# Nanobody mutations against an EthD domain-containing protein

The target is an EthD domain-containing protein from Hypocreales.

Target sequence: MSYVVTVLYPHREGATFDHKYYLDKHMPLVDRHWKPAGLQKWEIVDFDFSADGKAPQFSVAAVLTWKDEESSKAALAGPGGAEIVGDIVKFSSEQPIIIAGRLAATG

Starting nanobody, numbered sequentially like the target: QVQLVESGGGSVQAGGSLRLSCAASGNTLNLYYMGWFRQGPGKEREGVASITRGDGITYYTDSVKGRFTISQDNAKNTIYLQMNSLKPEDTAMYFCAGLVMNIRDGIIIGISIYWGRGTQVTVSS

Modelled complex:
Amino acid sequence: MSYVVTVLYPHREGATFDHKYYLDKHMPLVDRHWKPAGLQKWEIVDFDFSADGKAPQFSVAAVLTWKDEESSKAALAGPGGAEIVGDIVKFSSEQPIIIAGRLAATG
Amino acid sequence: QVQLVESGGGSVQAGGSLRLSCAASGNTLNLYYMGWFRQGPGKEREGVASITRGDGITYYTDSVKGRFTISQDNAKNTIYLQMNSLKPEDTAMYFCAGLVMNIRDGIIIGISIYWGRGTQVTVSS
């Protein structure tokens, strides 16, 4: 059963996110290490809506669909995990928030 | 904050053995895993081996499987890399890394990697 890991980058006063580096450098690094390890796809959301007209609470999310939960945990614990996690400081001033769960349905 | 201190590097002839140690200090309760990386002359840094703190799951890059063994002593916050049957291509600066997960109310609210300063391993023909 597919497992979805969602990585959310907070949008705070003074926070920065380098979109060009993220797509040109970081996501290819993710592909190189994690596609062979069971990552099936990734989707990047640039948040631009807030119901109260203010800046969104998060600027970017990565939605990572894994073959199963075990693959996602093994990949993070493998050598690629350190390289991918260590690369975050090159594009984000903020530590991400991470939530995860089973893919319950698709439409 | 986590500090990582490597030791055990040095020079050996091909076929020899070395044992690396990496001791972690500071706020070590949130360490998710520790591992070894290396960077040879003119090469990118590559992962060598890692071990998760809770369940002891190990990973090895293919070129060291059967020759290198990672282990841990959690009471000492220390990992080891036993390197046997060393080859000249194993020559590199070896770095310890520790991955920290900050958790609040069951949610990961931060994830960081900490690096040691490295220890040199030189394998001569």

All structures and binding effects here are computed, and however plausible they seem, none has been measured.

## Trial 1

In the binder's CDR3, S112 hydrogen-bonds to the target's Q95. What does S to Y at position 112 do?

Result: The modelled interface improves, and this design becomes the current lead. Y112 packs against Q95 in place of the hydrogen bond. Elsewhere, the binder's Y33 gains contact with the target's L76, while the binder's T52 leaves A77. A large side chain probably covers Q95 better than serine can.

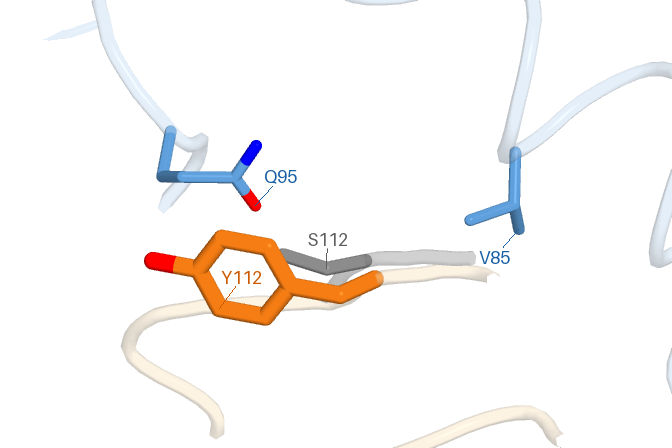
S to Y at position 112 beside target V85 and Q95, with the old side chain gray, the new one orange and target residues blue. The close-ups each come from a single predicted structure, whose polar contacts are dashed; the discussion ignores those that don't recur across predictions.

## Trial 2

Y33, in CDR1, rests on the target's L76 and A77 and hydrogen-bonds to the backbone of A82. How does Y to M at position 33 fare?

Result: The predicted effect is strongly negative. M33 only grazes A77, and the hydrogen bond is gone. A slender, flexible chain seems a poor substitute for a broad ring here.

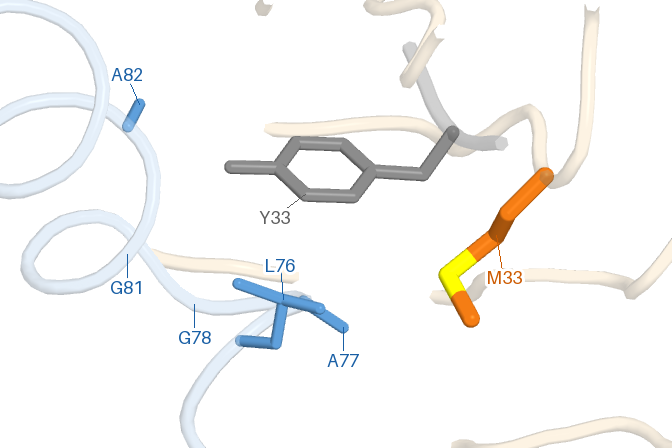
Y to M at position 33, with target L76, A77, G78, G81 and A82.

## Trial 3

The current lead's Y112 packs against the target's Q95. What follows from Y to R at position 112?

Result: The mutation is predicted to be harmless but no better, so tyrosine stays. R112 merely brushes the target's V85 and Q95. The binder's G110 gains a backbone hydrogen bond with P96, while its Y33 loses contact with L76. These shifts may offset each other.

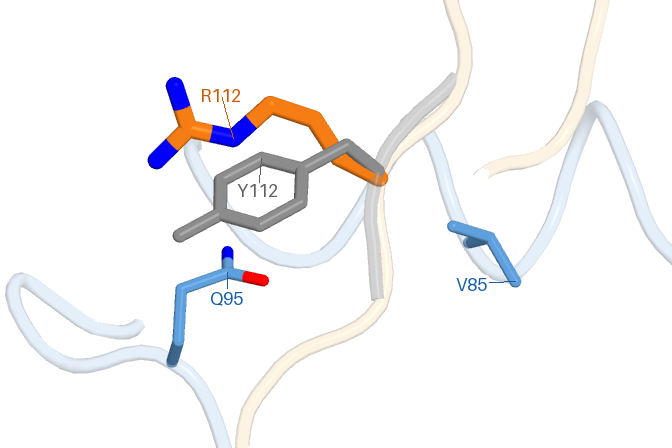
Y to R at position 112, near target V85 and Q95.

## Trial 4

G110, in CDR3, makes only faint contact with the target's Q95 and P96. What about G to F at position 110?

Result: It is expected to hurt badly. The variant has no reliable modelled pose, so its contacts are unknown. The loop may need glycine's small size or backbone freedom.

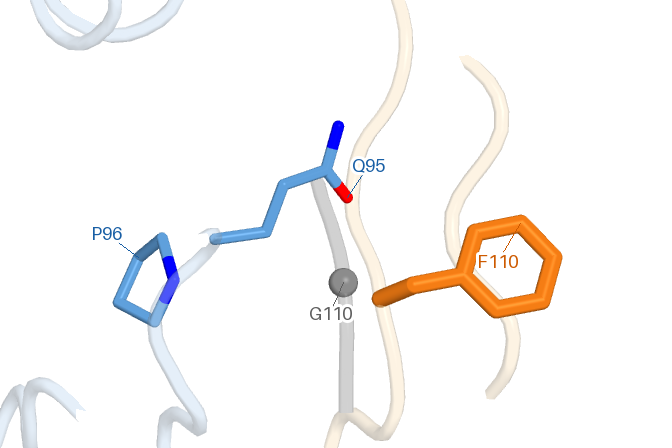
G to F at position 110, with target Q95 and P96.

## Trial 5

L99, in CDR3, sits against the target's hydrophobic L76 and V85. What is the effect of L to F at position 99?

Result: The mutation is predicted to be very harmful, and the binder cannot be placed with confidence. Both side chains are hydrophobic, so the ring's size or shape is the likelier problem.

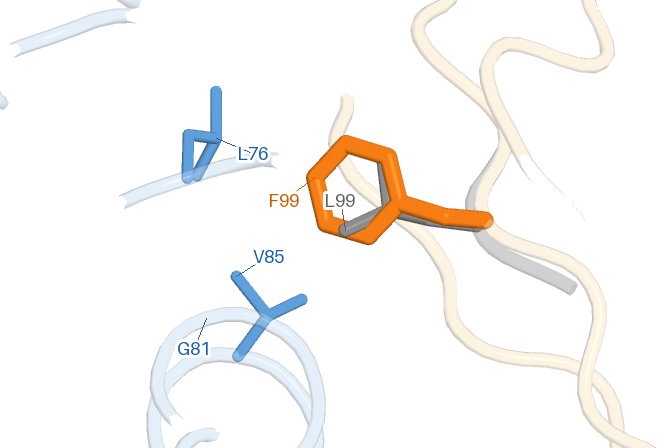
L to F at position 99, with target L76, G81 and V85.

## Trial 6

The binder's Y33 packs against the target's L76 and A77, and hydrogen-bonds to the A82 backbone. Does removing its hydroxyl, with Y to F at position 33, matter?

Result: The modelled interface is essentially unchanged, and the current lead keeps tyrosine. F33 retains the packing without the hydrogen bond. Set beside methionine, this suggests that the ring does most of the work.

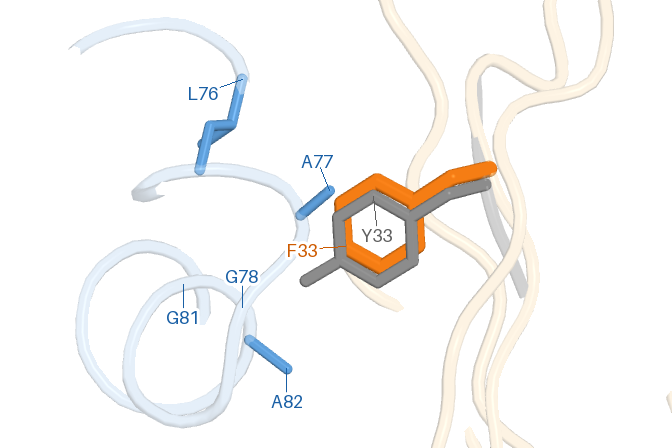
Y to F at position 33, among target L76, A77, G78, G81 and A82.

## Trial 7

The binder's L99 contacts the target's L76 and V85. How does L to Y at position 99 turn out?

Result: The modelled interface deteriorates sharply. Y99 hydrogen-bonds to the L76 backbone and packs against L76 and A82, but leaves V85. The binder's Y33 gains G78 but loses L76 and its hydrogen bond to A82. In CDR3, I111 loses the target's I98, while G110 gains a backbone hydrogen bond with P96. The ring appears to disturb its neighbours more than the new bonds can repay.

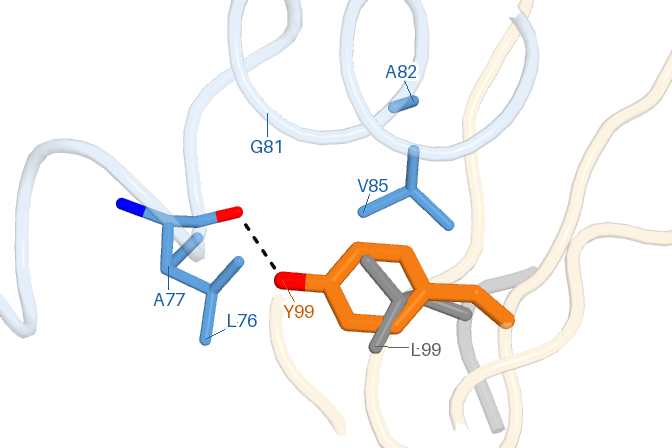
L to Y at position 99, with target L76, A77, G81, A82 and V85.

## Trial 8

I107, in CDR3, lies against I99 on a target strand. What happens with I to W at position 107?

Result: A strongly negative effect is predicted, with no trustworthy pose to inspect. Tryptophan may be too bulky beside the neighbouring binder residue I108, which pairs with that strand.

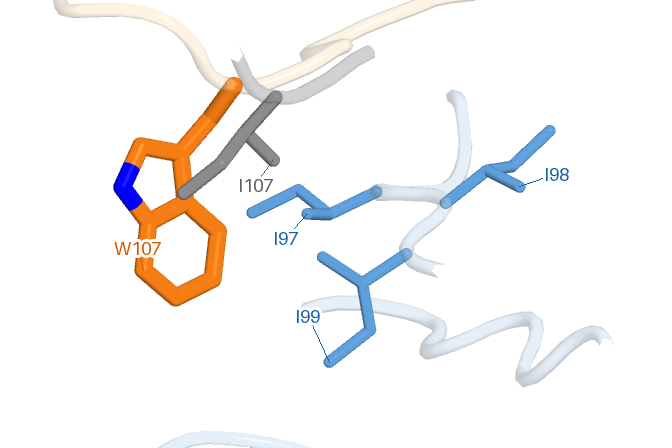
I to W at position 107, beside target I97, I98 and I99.

## Trial 9

Y33 still supplies the binder with packing against the target's L76 and A77 and a hydrogen bond to the A82 backbone. What does Y to W at position 33 bring?

Result: The mutation is predicted to be helpful and joins Y112 in the current lead. W33 packs against A77 and A82, and its hydrogen bond goes to the L76 backbone. The wider ring probably suits the shallow surface left by the small alanines, while its NH can reach an exposed carbonyl.

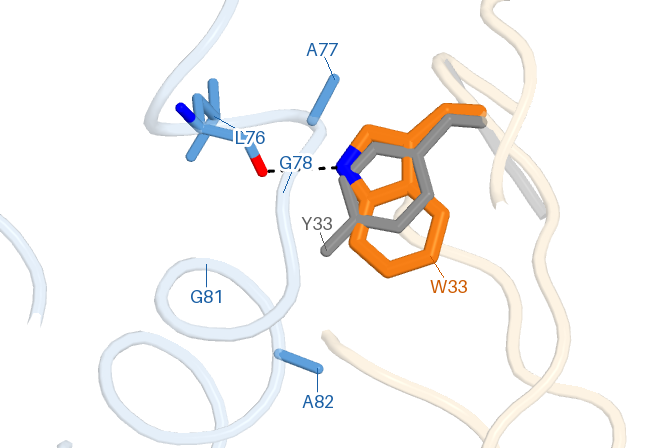
Y to W at position 33, with target L76, A77, G78, G81 and A82.

## Trial 10

I113, in CDR3, packs against A82 and V85 on a target helix. How does I to M at position 113 compare?

Result: The predicted effect is negative, and large. M113 keeps both contacts and adds the target's G86, so the contacts do not explain the loss. Isoleucine's stiffer, branched shape may matter.

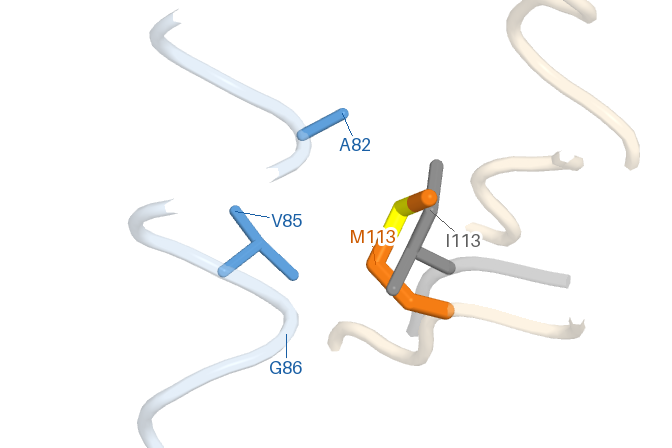
I to M at position 113, against target A82, V85 and G86.

## Trial 11

The binder's G110 lies in light contact with the target's Q95 and P96. What comes of G to Y at position 110?

Result: The modelled interface deteriorates greatly. Y110 packs against Q95, but the binder's M101 loses the target's L76 and its framework residue W115 loses A82. Together with the phenylalanine trial, this suggests that a ring here unsettles the loop.

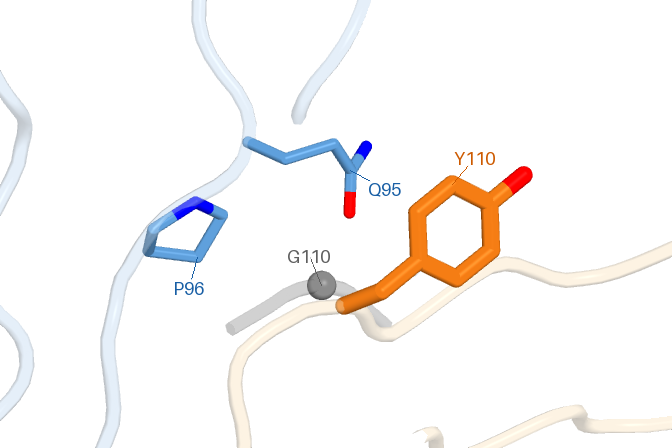
G to Y at position 110, near target Q95 and P96.

## Trial 12

The binder's Y112 rests on the target's Q95. Does Y to F at position 112 make a difference?

Result: It is expected neither to help nor to hurt, and tyrosine is retained. F112 also packs against Q95, so the hydroxyl appears dispensable.

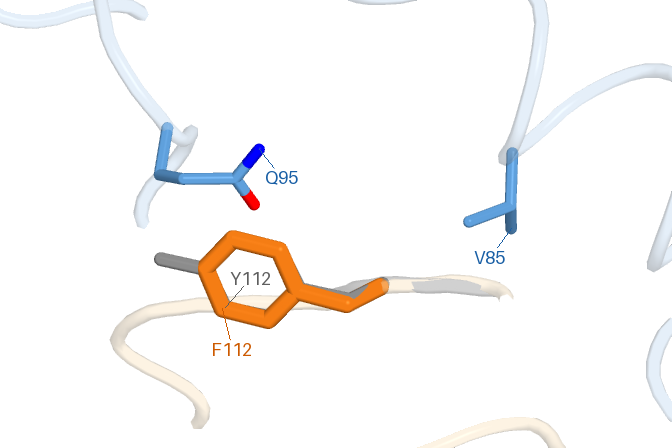
Y to F at position 112, with target V85 and Q95.

## Trial 13

Y32, in CDR1, packs against the target's L76. What is the outcome of Y to Q at position 32?

Result: This is predicted to be severely harmful, and no dependable pose emerges. A flexible, polar amide is probably a poor replacement for a ring beside leucine.

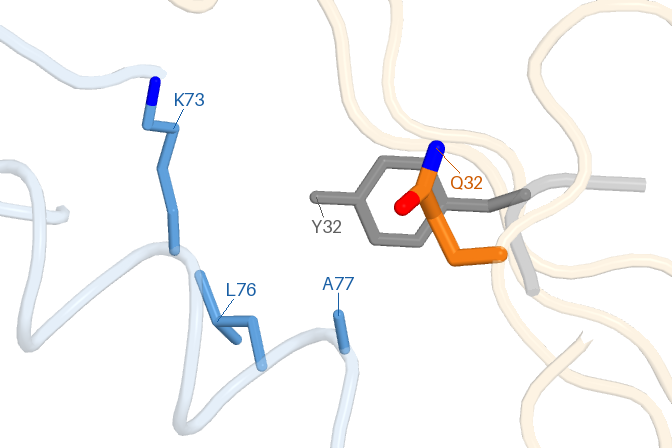
Y to Q at position 32, near target K73, L76 and A77.

## Trial 14

Y59, in CDR2, covers the target's G78 and P79. How does the binder respond to Y to H at position 59?

Result: The mutation is expected to hurt a great deal, and the binder's placement becomes uncertain. Aromatic rings often stack well on proline and glycine, but histidine's may be too small and polar for this patch.

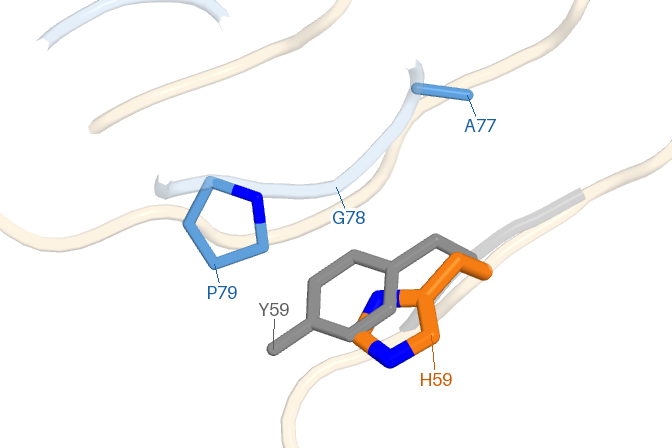
Y to H at position 59, laid onto the earlier design's pose, with target A77, G78 and P79.

## Trial 15

With W33 now in the binder, L99 packs only against the target's V85. What does L to F at position 99 do in this setting?

Result: Again the predicted effect is strongly negative. F99 contacts L76 and V85, and the binder's Y32 gains A77, but its M101 loses L76 and its W115 loses A82. As with tyrosine, a ring here seems to displace other parts of the interface.

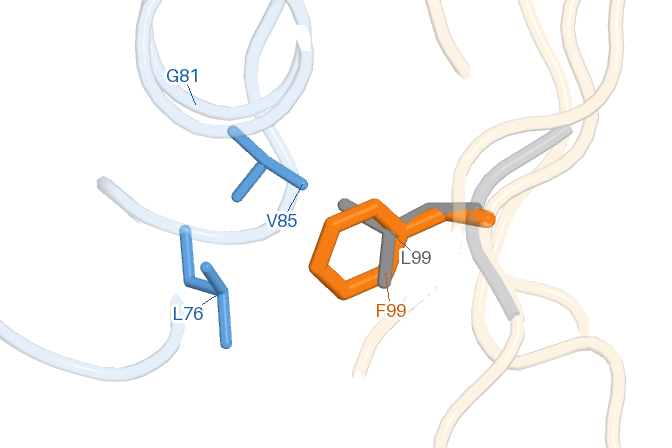
L to F at position 99, among target L76, G81 and V85.

## Trial 16

The binder's W33 packs against the target's A77 and A82 and hydrogen-bonds to the L76 backbone. What about W to L at position 33?

Result: The modelled interface deteriorates. L33 keeps only A77, while the binder's F37 loses the target's P79 and its I111 loses I98. Like methionine, leucine probably lacks the flat area that aromatic residues offer here.

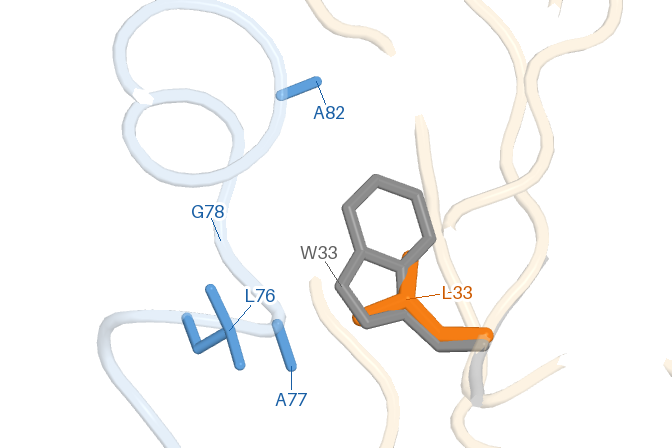
W to L at position 33, with target L76, A77, G78 and A82.

## Trial 17

In the current lead, Y112 lies against the target's Q95. What does trimming it, with Y to A at position 112, do?

Result: The mutation is predicted to be harmful. A112 scarcely reaches the target's V85 and Q95, and the binder's W115 loses A82. Since arginine was tolerated with similarly faint contacts, side-chain size may count for more than any particular contact.

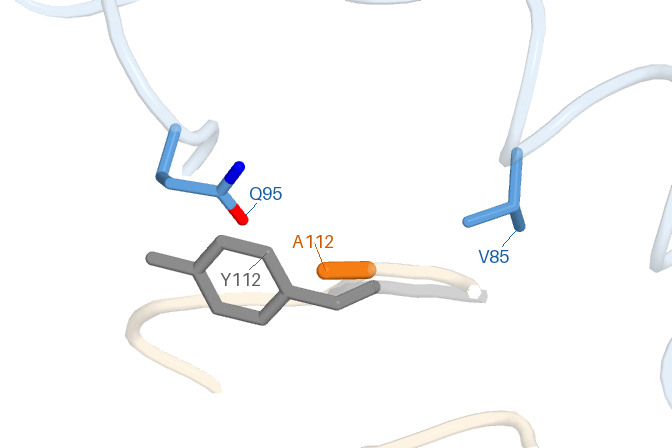
Y to A at position 112, beside target V85 and Q95.

## Trial 18

Y112, which packs against the target's Q95, was serine in the starting binder. How does Y to S at position 112 fare alongside W33?

Result: The reversal is expected to hurt substantially. S112 only skims V85 and Q95, without its original hydrogen bond. This supports a preference for large side chains, though the contacts do not explain why serine does worse than alanine.

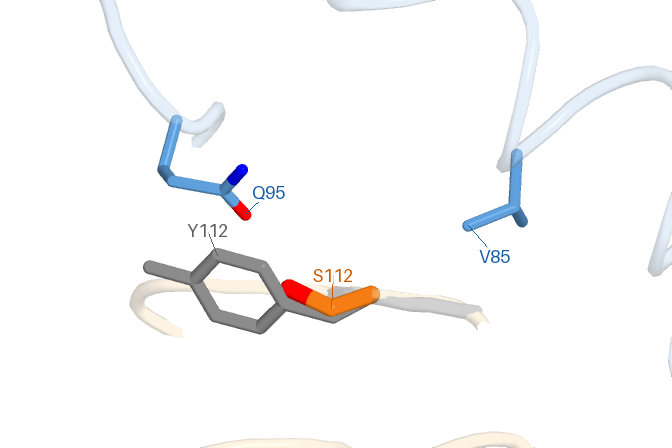
Y to S at position 112, with target V85 and Q95.

## Trial 19

I108, in CDR3, packs against the target's I98, and their backbones share a hydrogen bond. What is the effect of I to M at position 108?

Result: The modelled interface deteriorates markedly. M108 keeps both interactions, although the binder's M101 loses the target's L76. The local contacts give no clear reason, but isoleucine's preference for a strand conformation may help hold the loop in shape.

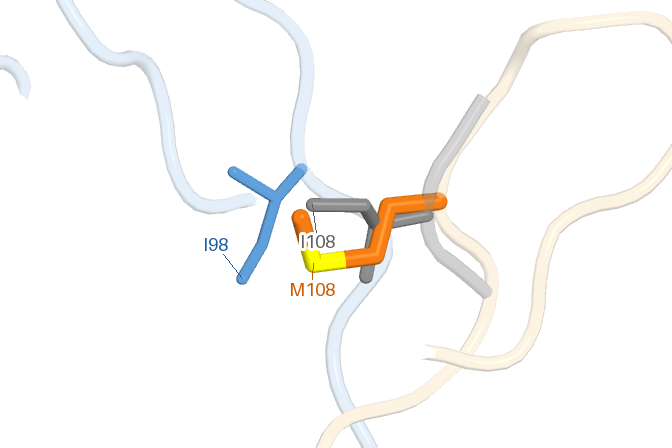
I to M at position 108, beside target I98.

## The final design

The best design carries S to Y at position 112 and Y to W at position 33. It is predicted to bind far better than the starting nanobody, and its interface is modelled with confidence.

Final sequence: QVQLVESGGGSVQAGGSLRLSCAASGNTLNLYWMGWFRQGPGKEREGVASITRGDGITYYTDSVKGRFTISQDNAKNTIYLQMNSLKPEDTAMYFCAGLVMNIRDGIIIGIYIYWGRGTQVTVSS

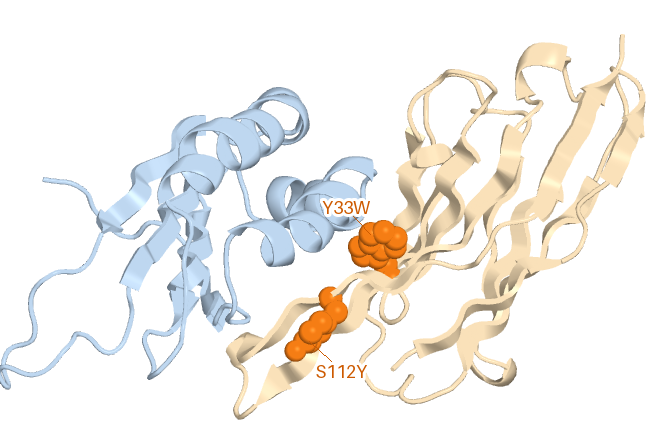
The whole final complex, with the target pale blue, the binder pale orange and side chains that differ from the start as orange spheres.

## What does this target want from a binder?

On the target's largely helical stretch from L76 to V85, the predictions favor broad aromatic residues from CDR1 and CDR2. Binder position 33 does best with tryptophan, which covers A77 and A82 and hydrogen-bonds to the L76 backbone. Tyrosine is preferred over glutamine at 32, against L76, and over histidine at 59, against G78 and P79.

In CDR3, they favor keeping branched aliphatic residues: L99 and I113 against the target's V85, and I107 and I108 along its strand at I98 and I99. Position 110 is best left as glycine. Position 112, beside the target's Q95, prefers a large side chain, with tyrosine, phenylalanine and arginine performing similarly. The binder's F37, S50, M101, I111 and W115 also contact the target, but were not varied.

The predictions argue against rings at binder positions 99 and 110, tryptophan at 107, methionine at 108 and 113, methionine or leucine at 33, and alanine or serine at 112. An added contact is not enough in itself, since several mutations gain one while weakening the modelled interface as a whole.